# Nanobody variants against a lactoylglutathione lyase-like lyase

Target, a lactoylglutathione lyase-like lyase or one domain of it: MAIAFNHTIVAAADREESARFFTEIFGLPPAKEFGPFLAVEVSNGVSLDFATARNADFPPQHYAFLVSEDDFDAIYGRIRERGLQHWADPRGRHSGEINHNDGGRGVYFQDPGGHYLEILTRPYGSGGDAQA

Starting nanobody, numbered sequentially rather than by an antibody scheme: DVQLVESGGGLVHPGGSLRLSCAASGRTSSIKNVGWFRQAPGKDREFVAAIYWKGGSTYYADSVQGRFTISRDNDKNSVYLQMNSLKPEDTAVYYCAALASVLVGGRREHYVYWGRGTQVTVSS

This is the structural model for those sequences.
Amino acid sequence: MAIAFNHTIVAAADREESARFFTEIFGLPPAKEFGPFLAVEVSNGVSLDFATARNADFPPQHYAFLVSEDDFDAIYGRIRERGLQHWADPRGRHSGEINHNDGGRGVYFQDPGGHYLEILTRPYGSGGDAQA
Amino acid sequence: DVQLVESGGGLVHPGGSLRLSCAASGRTSSIKNVGWFRQAPGKDREFVAAIYWKGGSTYYADSVQGRFTISRDNDKNSVYLQMNSLKPEDTAVYYCAALASVLVGGRREHYVYWGRGTQVTVSS
């Protein structure tokens, strides 16, 4: 089977603000402008194409990123340094906490467009000890 | 190592039509988007139209929406800009550009390749 996710358009109220937020939090190179898009590549070659929405009332989406333990430390460090609100769960019940699901770590936060971003160090359902 | 060659520019009366072509060669498998940009004398280069290389979704600047159509030929590694209802304000050098995904030092990054441009003049 050779199906790979290649890219998606990420709606933004202001594409500059959203792309800069993403690259600064994730520690990635600045976005590359091409017409309506500010394009950001993540490490497996998938592109996030940030575009200012014609209609500011776009529905929030959920984007989750599998990261290494070291990258989690760096990203979470920047989340805390900036005082960003974050949660251990998608329902927002554990504000200011991270989770240890599947024996790894995970955390949720929002981008400027209102999308829910998540970083996690182990895939969902991969097992392991979540009792930290 | 993506090369882009534009053709089809020229002089046309207001209300007329032109079709620009952009032929891509080299590492075309790395291309994600192809687009047209234009630069009028004394102005900054501006976006005109773009197409995703494989999927074919299209995007247009407001100033050309409904008058210009970007398309690609599946077999020829080529992108076209059909320009209808041309106005003097469309006078510019038109550039083909490609956004590609390249590996630089083991990291994937975006890079933009540009053609040399083709002149379009809309004049009585």
């Amino acid at each position: 089977m050779a199906i790979a996710f290649n890219h998606t358009i990420v709606a933004a109220a202001d594409r500059e603000e959203s792309a800069r937020f993403f690259t600064e939090i994730f520690g990635l190179p600045p976005a590359k402008e091409f017409g309506p898009f500010l394009a950001v590549e993540v490490s497996n070659g998938v592109s996030l194409d940030f575009a200012t929405a014609r209609n500011a009332d776009f529905p929030p989406q959920h984007y989750a990123f599998l990261v290494s333990e070291d990258d989690f430390d760096a990203i979470y460090g920047r989340i805390r340094e900036r005082g960003l609100q974050h949660w251990a769960d998608p329902r927002g019940r554990h504000s200011g906490e991270i989770n240890h699901n599947d024996g790894g770590r995970g955390v949720y936060f929002q981008d400027p467009g209102g999308h829910y971003l998540e970083i996690l160090t182990r895939p969902y359902g991969s097992g392991g000890d979540a009792q930290a | 190592d993506v090369q882009l060659v534009e053709s089809g520019g020229g002089l046309v009366h207001p209300g007329g039509s032109l079709r620009l072509s952009c032929a891509a060669s080299g590492r075309t498998s790395s291309i994600k988007n192809v687009g047209w940009f234009r630069q009028a004398p004394g102005k900054d280069r501006e976006f005109v139209a773009a197409i995703y290389w494989k999927g074919g979704s299209t995007y247009y600047a407001d100033s050309v929406q409904g008058r210009f159509t970007i398309s690609r030929d599946n077999d020829k590694n080529s992108v076209y800009l059909q320009m209808n209802s041309l106005k003097p304000e469309d006078t510019a050098v038109y550039y083909c550009a490609a956004l590609a995904s390249v590996l630089v030092g083991g990291r994937r990054e975006h890079y933009v390749y540009w053609g040399r441009g083709t002149q379009v003049t809309v004049s009585s």

All structures and binding outcomes here are computed predictions, with no affinity measurements behind them.

## 1. Gly35→Leu/Ser101→Tyr

In the starting nanobody, the first reference, CDR1 Gly35 grazes target Phe34 and CDR3 Ser101 hydrogen-bonds to target Glu41. Replacing both is predicted to be strongly deleterious. The variant has no reliable binding mode. Either larger side chain could crowd the interface, but their effects cannot be separated.

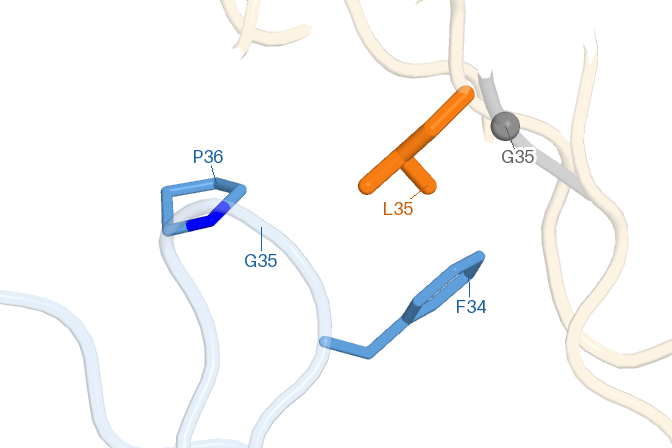
Gly35→Leu beside target Phe34, Gly35 and Pro36, with the old residue in gray, the new one in orange and target residues in blue. The close-ups each come from a single predicted structure, whose polar contacts are dashed; a bond that most other predictions lack is treated as absent in the text.

## 2. Asn33→Met

Asn33, in CDR1, rests against target Phe34. Methionine is predicted to be beneficial, and this variant becomes the reference. Met33 reaches target Phe37 as well as Phe34, and a flexible, nonpolar chain probably suits these rings better than an amide. Binder Lys32 also gains a salt bridge to target Glu41 and a hydrogen bond to the target's Gly45 backbone.

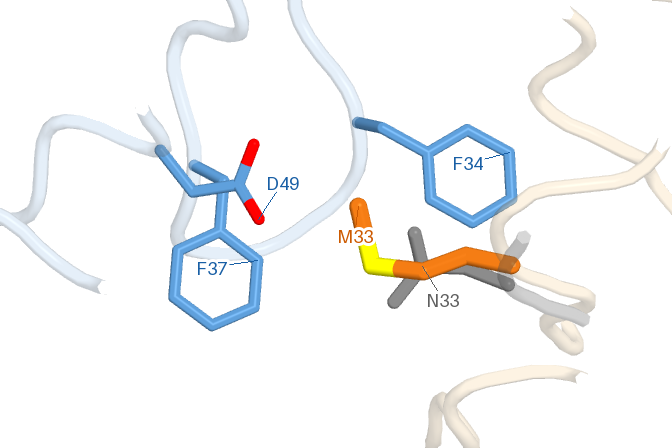
Asn33→Met with target Phe34, Phe37 and Asp49.

## 3. Leu99→Ile

CDR3 Leu99 lies against target Phe34. The prediction for its isomer is deleterious. Ile99 still meets the ring, but binder Lys32 loses its salt bridge to target Glu41. Branching closer to the backbone may shift the neighboring loops.

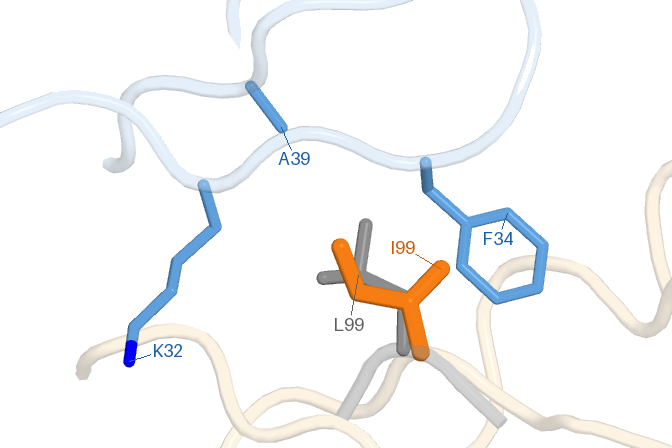
Leu99→Ile with target Lys32, Phe34 and Ala39.

## 4. Ala98→Met/Ser101→Phe

In CDR3, Ala98 brushes target Phe34, while Ser101 hydrogen-bonds to target Glu41. Together the replacements are predicted to be strongly deleterious. No convincing complex forms. Phenylalanine lacks serine's hydroxyl and would suit a carboxylate poorly, though Met98 may share the blame.

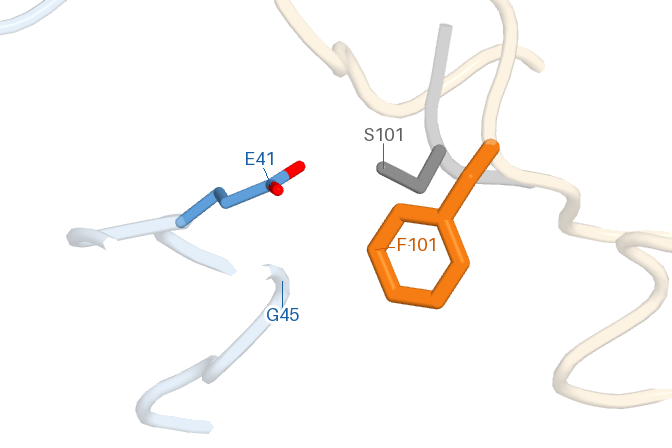
Ser101→Phe with target Glu41 and Gly45.

## 5. Tyr52→Glu

CDR2 Tyr52 sits against target His7 and Phe37 and hydrogen-bonds to target Asp49. Glutamate here is predicted to be deleterious. Only a faint contact with target His7 remains. The likely costs are the lost ring and a negative charge placed near the target's aspartate.

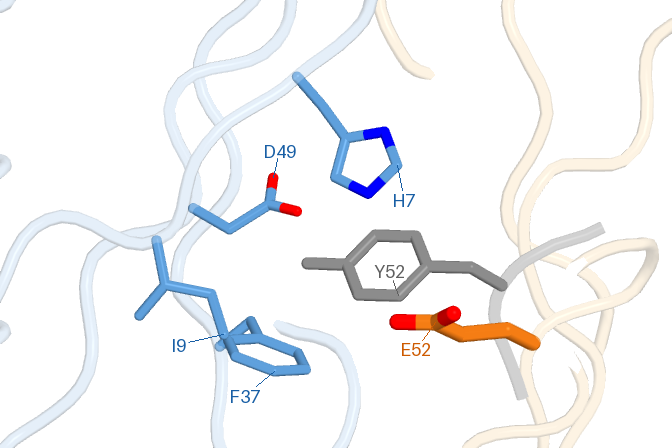
Tyr52→Glu with target His7, Ile9, Phe37 and Asp49.

## 6. His110→Asn

CDR3 His110 lies across target Lys32, Ala39, Val40 and Glu41 and hydrogen-bonds to target Ser47. The replacement is predicted to be neutral, so the reference keeps histidine. Asn110 still touches target Lys32 and hydrogen-bonds to the target's Ala39 backbone, while binder Lys32 switches its hydrogen bond from target Gly45 to Ser47. These new bonds may offset the lost packing.

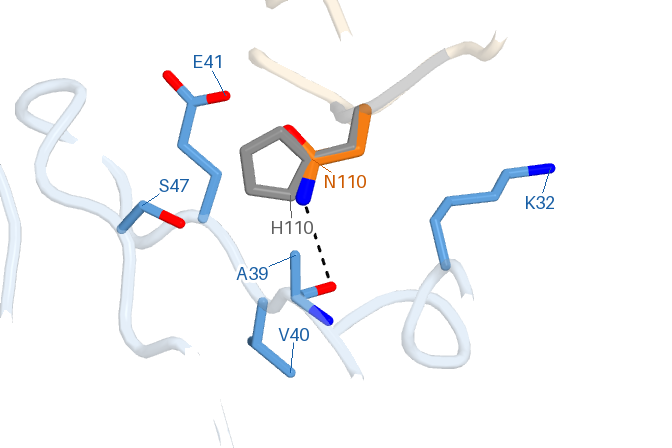
His110→Asn with target Lys32, Ala39, Val40, Glu41 and Ser47.

## 7. Ala98→Pro

Ala98 makes only marginal contact with target Phe34. Proline has a strongly deleterious predicted effect. The nanobody no longer docks in a dependable way. Proline restricts the backbone and removes its amide hydrogen, which could distort the base of CDR3, where binder Ala97 and Leu99 meet target Phe34.

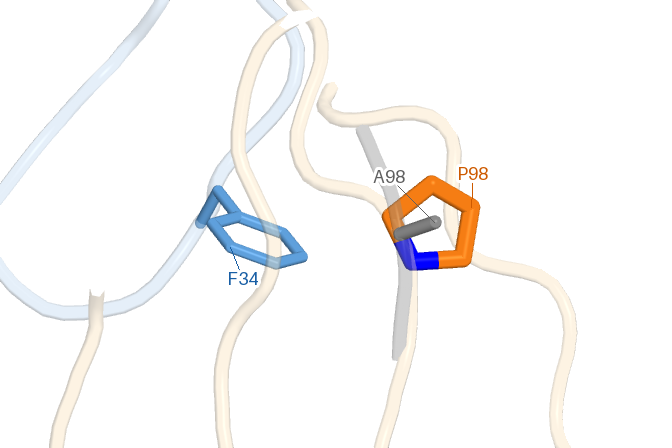
Ala98→Pro, overlaid on the reference pose, with target Phe34.

## 8. Tyr52→Arg

The reference still has Tyr52 against target His7 and Phe37, with its hydrogen bond to target Asp49. Arginine is predicted to be beneficial and joins Met33 in the new reference. Arg52 gives up the target's Phe37, but lies against and hydrogen-bonds to its His7, and forms a salt bridge with its Asp49. Together with the glutamate result, this suggests that this patch of the target's sheet favors a positive hydrogen-bond donor.

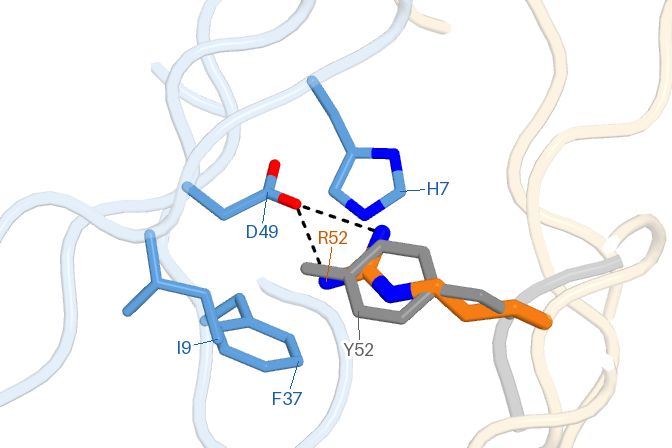
Tyr52→Arg with target His7, Ile9, Phe37 and Asp49.

## 9. Gly35→Tyr

Binder Gly35 lies at the edge of contact with target Phe34. Tyrosine is predicted to be strongly deleterious, leaving no credible bound arrangement. As the leucine variant also hints, there may be little room for a side chain here, and glycine may leave the space that the target's ring needs.

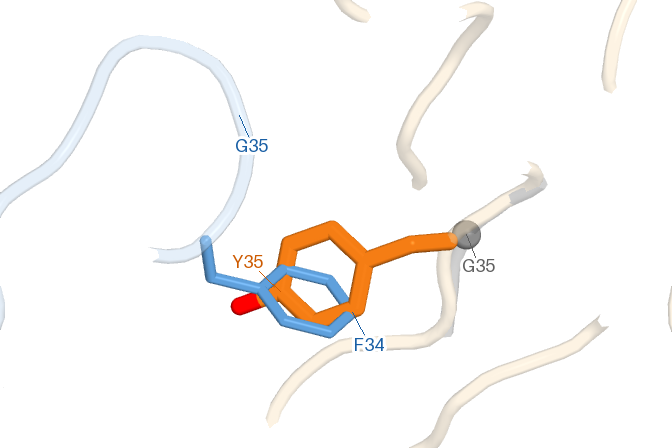
Gly35→Tyr, overlaid on the reference pose, with target Phe34 and Gly35.

## 10. Lys32→Val/Ala98→Leu

CDR1 Lys32 forms a salt bridge with target Glu41 and a hydrogen bond to the target's Gly45 backbone, and Ala98 skims target Phe34. This pair is predicted to be strongly deleterious. Val32 makes no lasting contact with the target, and Leu98 adds nothing to alanine's light touch. Losing lysine's reach and charge is a plausible cause, although neither replacement is isolated.

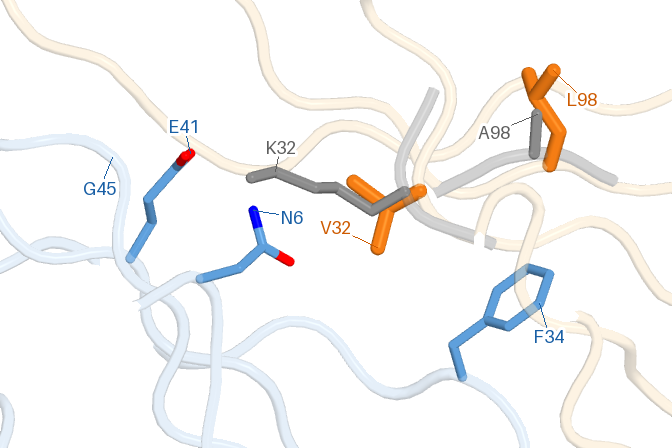
Lys32→Val/Ala98→Leu with target Asn6, Phe34, Glu41 and Gly45.

## 11. Ala98→Trp/Arg107→Lys

Ala98 grazes target Phe34, and CDR3 Arg107 hydrogen-bonds to the backbone of Gly27 in a target loop. The predicted effect of changing both is deleterious. Trp98 remains peripheral to target Phe34, Lys107 has no persistent partner, and the backbone of binder Glu109 loses a hydrogen bond to target Glu41. Either replacement may unsettle CDR3. The complex survives with tryptophan, so bulk alone is unlikely to explain the results at position 98.

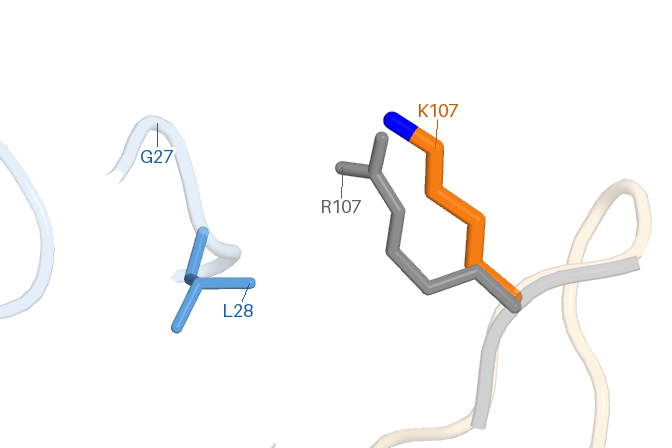
Arg107→Lys with target Gly27 and Leu28.

## 12. Tyr59→Pro/Leu99→Ile

CDR2 Tyr59 covers target Pro36 and Phe37, and Leu99 contacts target Phe34. The variant is predicted to be strongly deleterious. Pro59 retains only target Pro36, Ile99 keeps target Phe34, and binder Lys32 and Glu109 both lose their bonds to target Glu41. Ile99 alone has a milder predicted cost on an earlier reference, so proline probably adds to the damage.

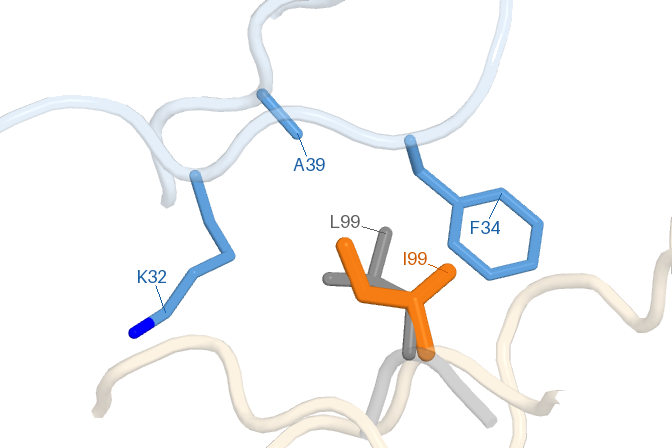
Leu99→Ile with target Lys32, Phe34 and Ala39.

## 13. Arg52→Ile

Arg52 engages target His7 and forms a salt bridge with target Asp49. Isoleucine is predicted to be deleterious. It only brushes target His7 and cannot supply arginine's polar bonds, which likely explains the decline. Elsewhere, binder Tyr59 trades target Pro36 for Ile9, binder Phe37 gains target Gly35, and the backbone bond from binder Glu109 to target Glu41 disappears.

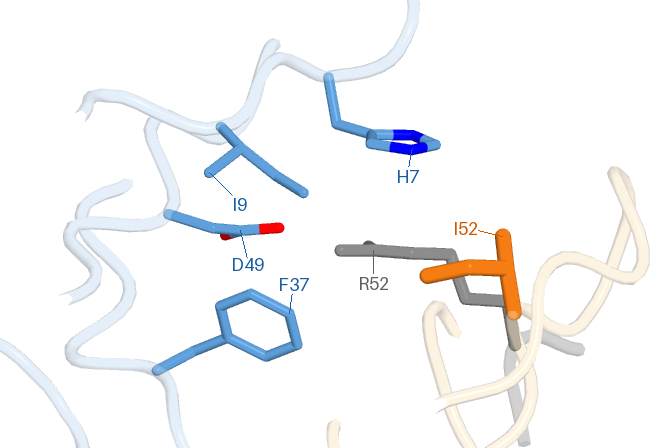
Arg52→Ile with target His7, Ile9, Phe37 and Asp49.

## 14. Arg52→Gly

This replacement removes the side chain that bonds to target His7 and Asp49. The prediction is strongly deleterious. Gly52 has no sustained contact, and a new one between binder Phe37 and target Gly35 does not compensate. Glycine may fare worse than isoleucine because it leaves the site empty and loosens CDR2.

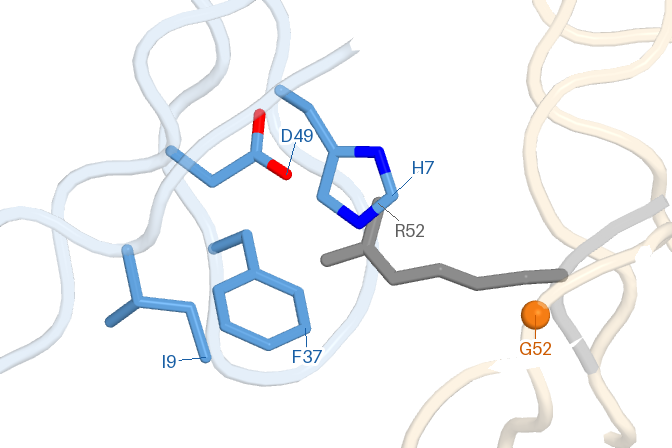
Arg52→Gly with target His7, Ile9, Phe37 and Asp49.

## 15. Tyr59→Leu

Tyr59 rests on target Pro36 and Phe37. With leucine, the predicted effect is deleterious. Leu59 keeps both partners and binder Phe37 gains target Gly35, so the contacts do not explain the result. A flat ring may simply fit proline and phenylalanine better.

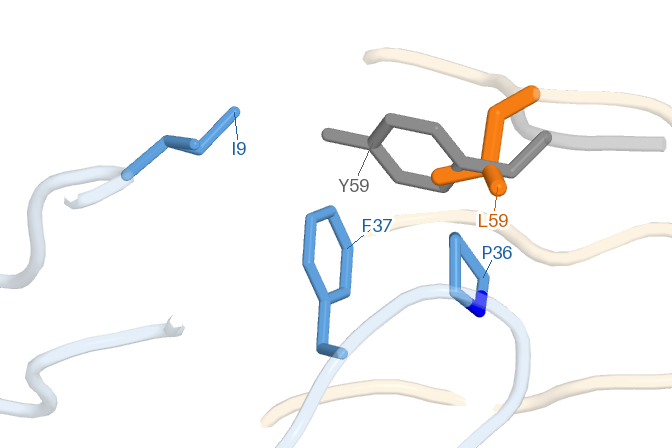
Tyr59→Leu with target Ile9, Pro36 and Phe37.

## 16. Lys32→Tyr

Binder Lys32 pairs with target Glu41 and hydrogen-bonds to the target's Gly45 backbone. Tyrosine is predicted to be strongly deleterious, and no trustworthy complex emerges. Like valine, it lacks the flexible, positively charged chain that this site appears to favor.

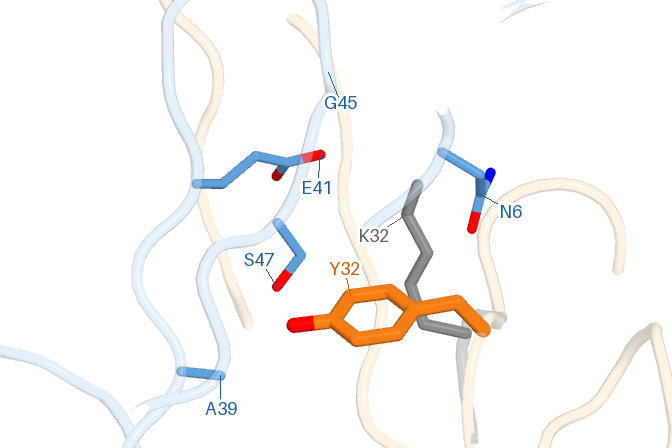
Lys32→Tyr, overlaid on the reference pose, with target Asn6, Ala39, Glu41, Gly45 and Ser47.

## 17. Ser29→Asp/Tyr111→Ser

CDR1 Ser29 has no regular target partner, and CDR3 Tyr111 just reaches target Lys32. The pair is predicted to be beneficial and is carried forward. Asp29 remains out of steady contact and Ser111 stays marginal, but the backbone of binder His110 gains a hydrogen bond to target Lys32. CDR3 may settle better against the target, though neither replacement can be credited alone.

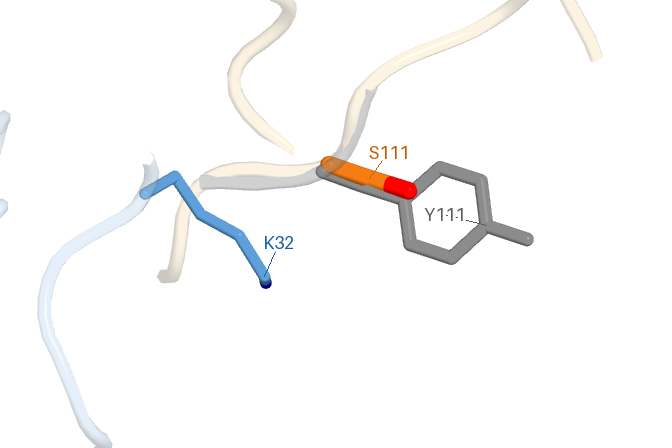
Tyr111→Ser with target Lys32.

## The resulting design and the target's preferences

The best design is variant 17, which carries Ser29→Asp/Asn33→Met/Tyr52→Arg/Tyr111→Ser. It is predicted to bind far better than the starting nanobody, with a confidently modelled interface.

Final sequence: DVQLVESGGGLVHPGGSLRLSCAASGRTDSIKMVGWFRQAPGKDREFVAAIRWKGGSTYYADSVQGRFTISRDNDKNSVYLQMNSLKPEDTAVYYCAALASVLVGGRREHSVYWGRGTQVTVSS

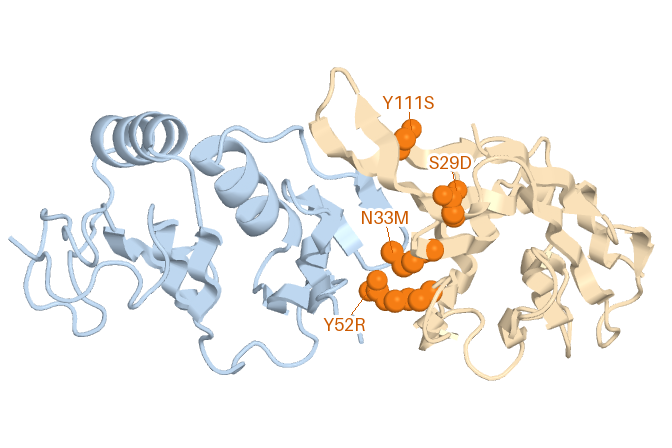
The final complex, with the target in pale blue, the nanobody in pale orange and side chains that differ from the start as orange spheres.

The predictions favor nonpolar cover for the target's Phe34–Phe37 stretch. Binder Met33, Phe37, Ala97, Leu99 and Val112 surround target Phe34, while binder Phe47 and Tyr59 meet the adjoining turn. Methionine is preferred to asparagine at binder position 33, leucine to isoleucine at 99, and tyrosine to leucine at 59.

The target's acidic sites favor long, positive side chains: binder Arg52 for target His7 and Asp49, and binder Lys32 near target Glu41 and Gly45, although only its Gly45 bond persists in the final model. Binder Ser101 and the Glu109 backbone hydrogen-bond to target Glu41, and binder His110 lies along the same strand, where asparagine does about as well. An untested salt bridge also joins binder Asp62 to target Arg54.

On the binder, the predictions argue against acidic, aliphatic or absent side chains at 52, loss of lysine at 32, bulk at 35 and proline at 98. Aromatic residues at 101, larger residues at 98 and proline at 59 also look unfavorable, but they appear only alongside other replacements.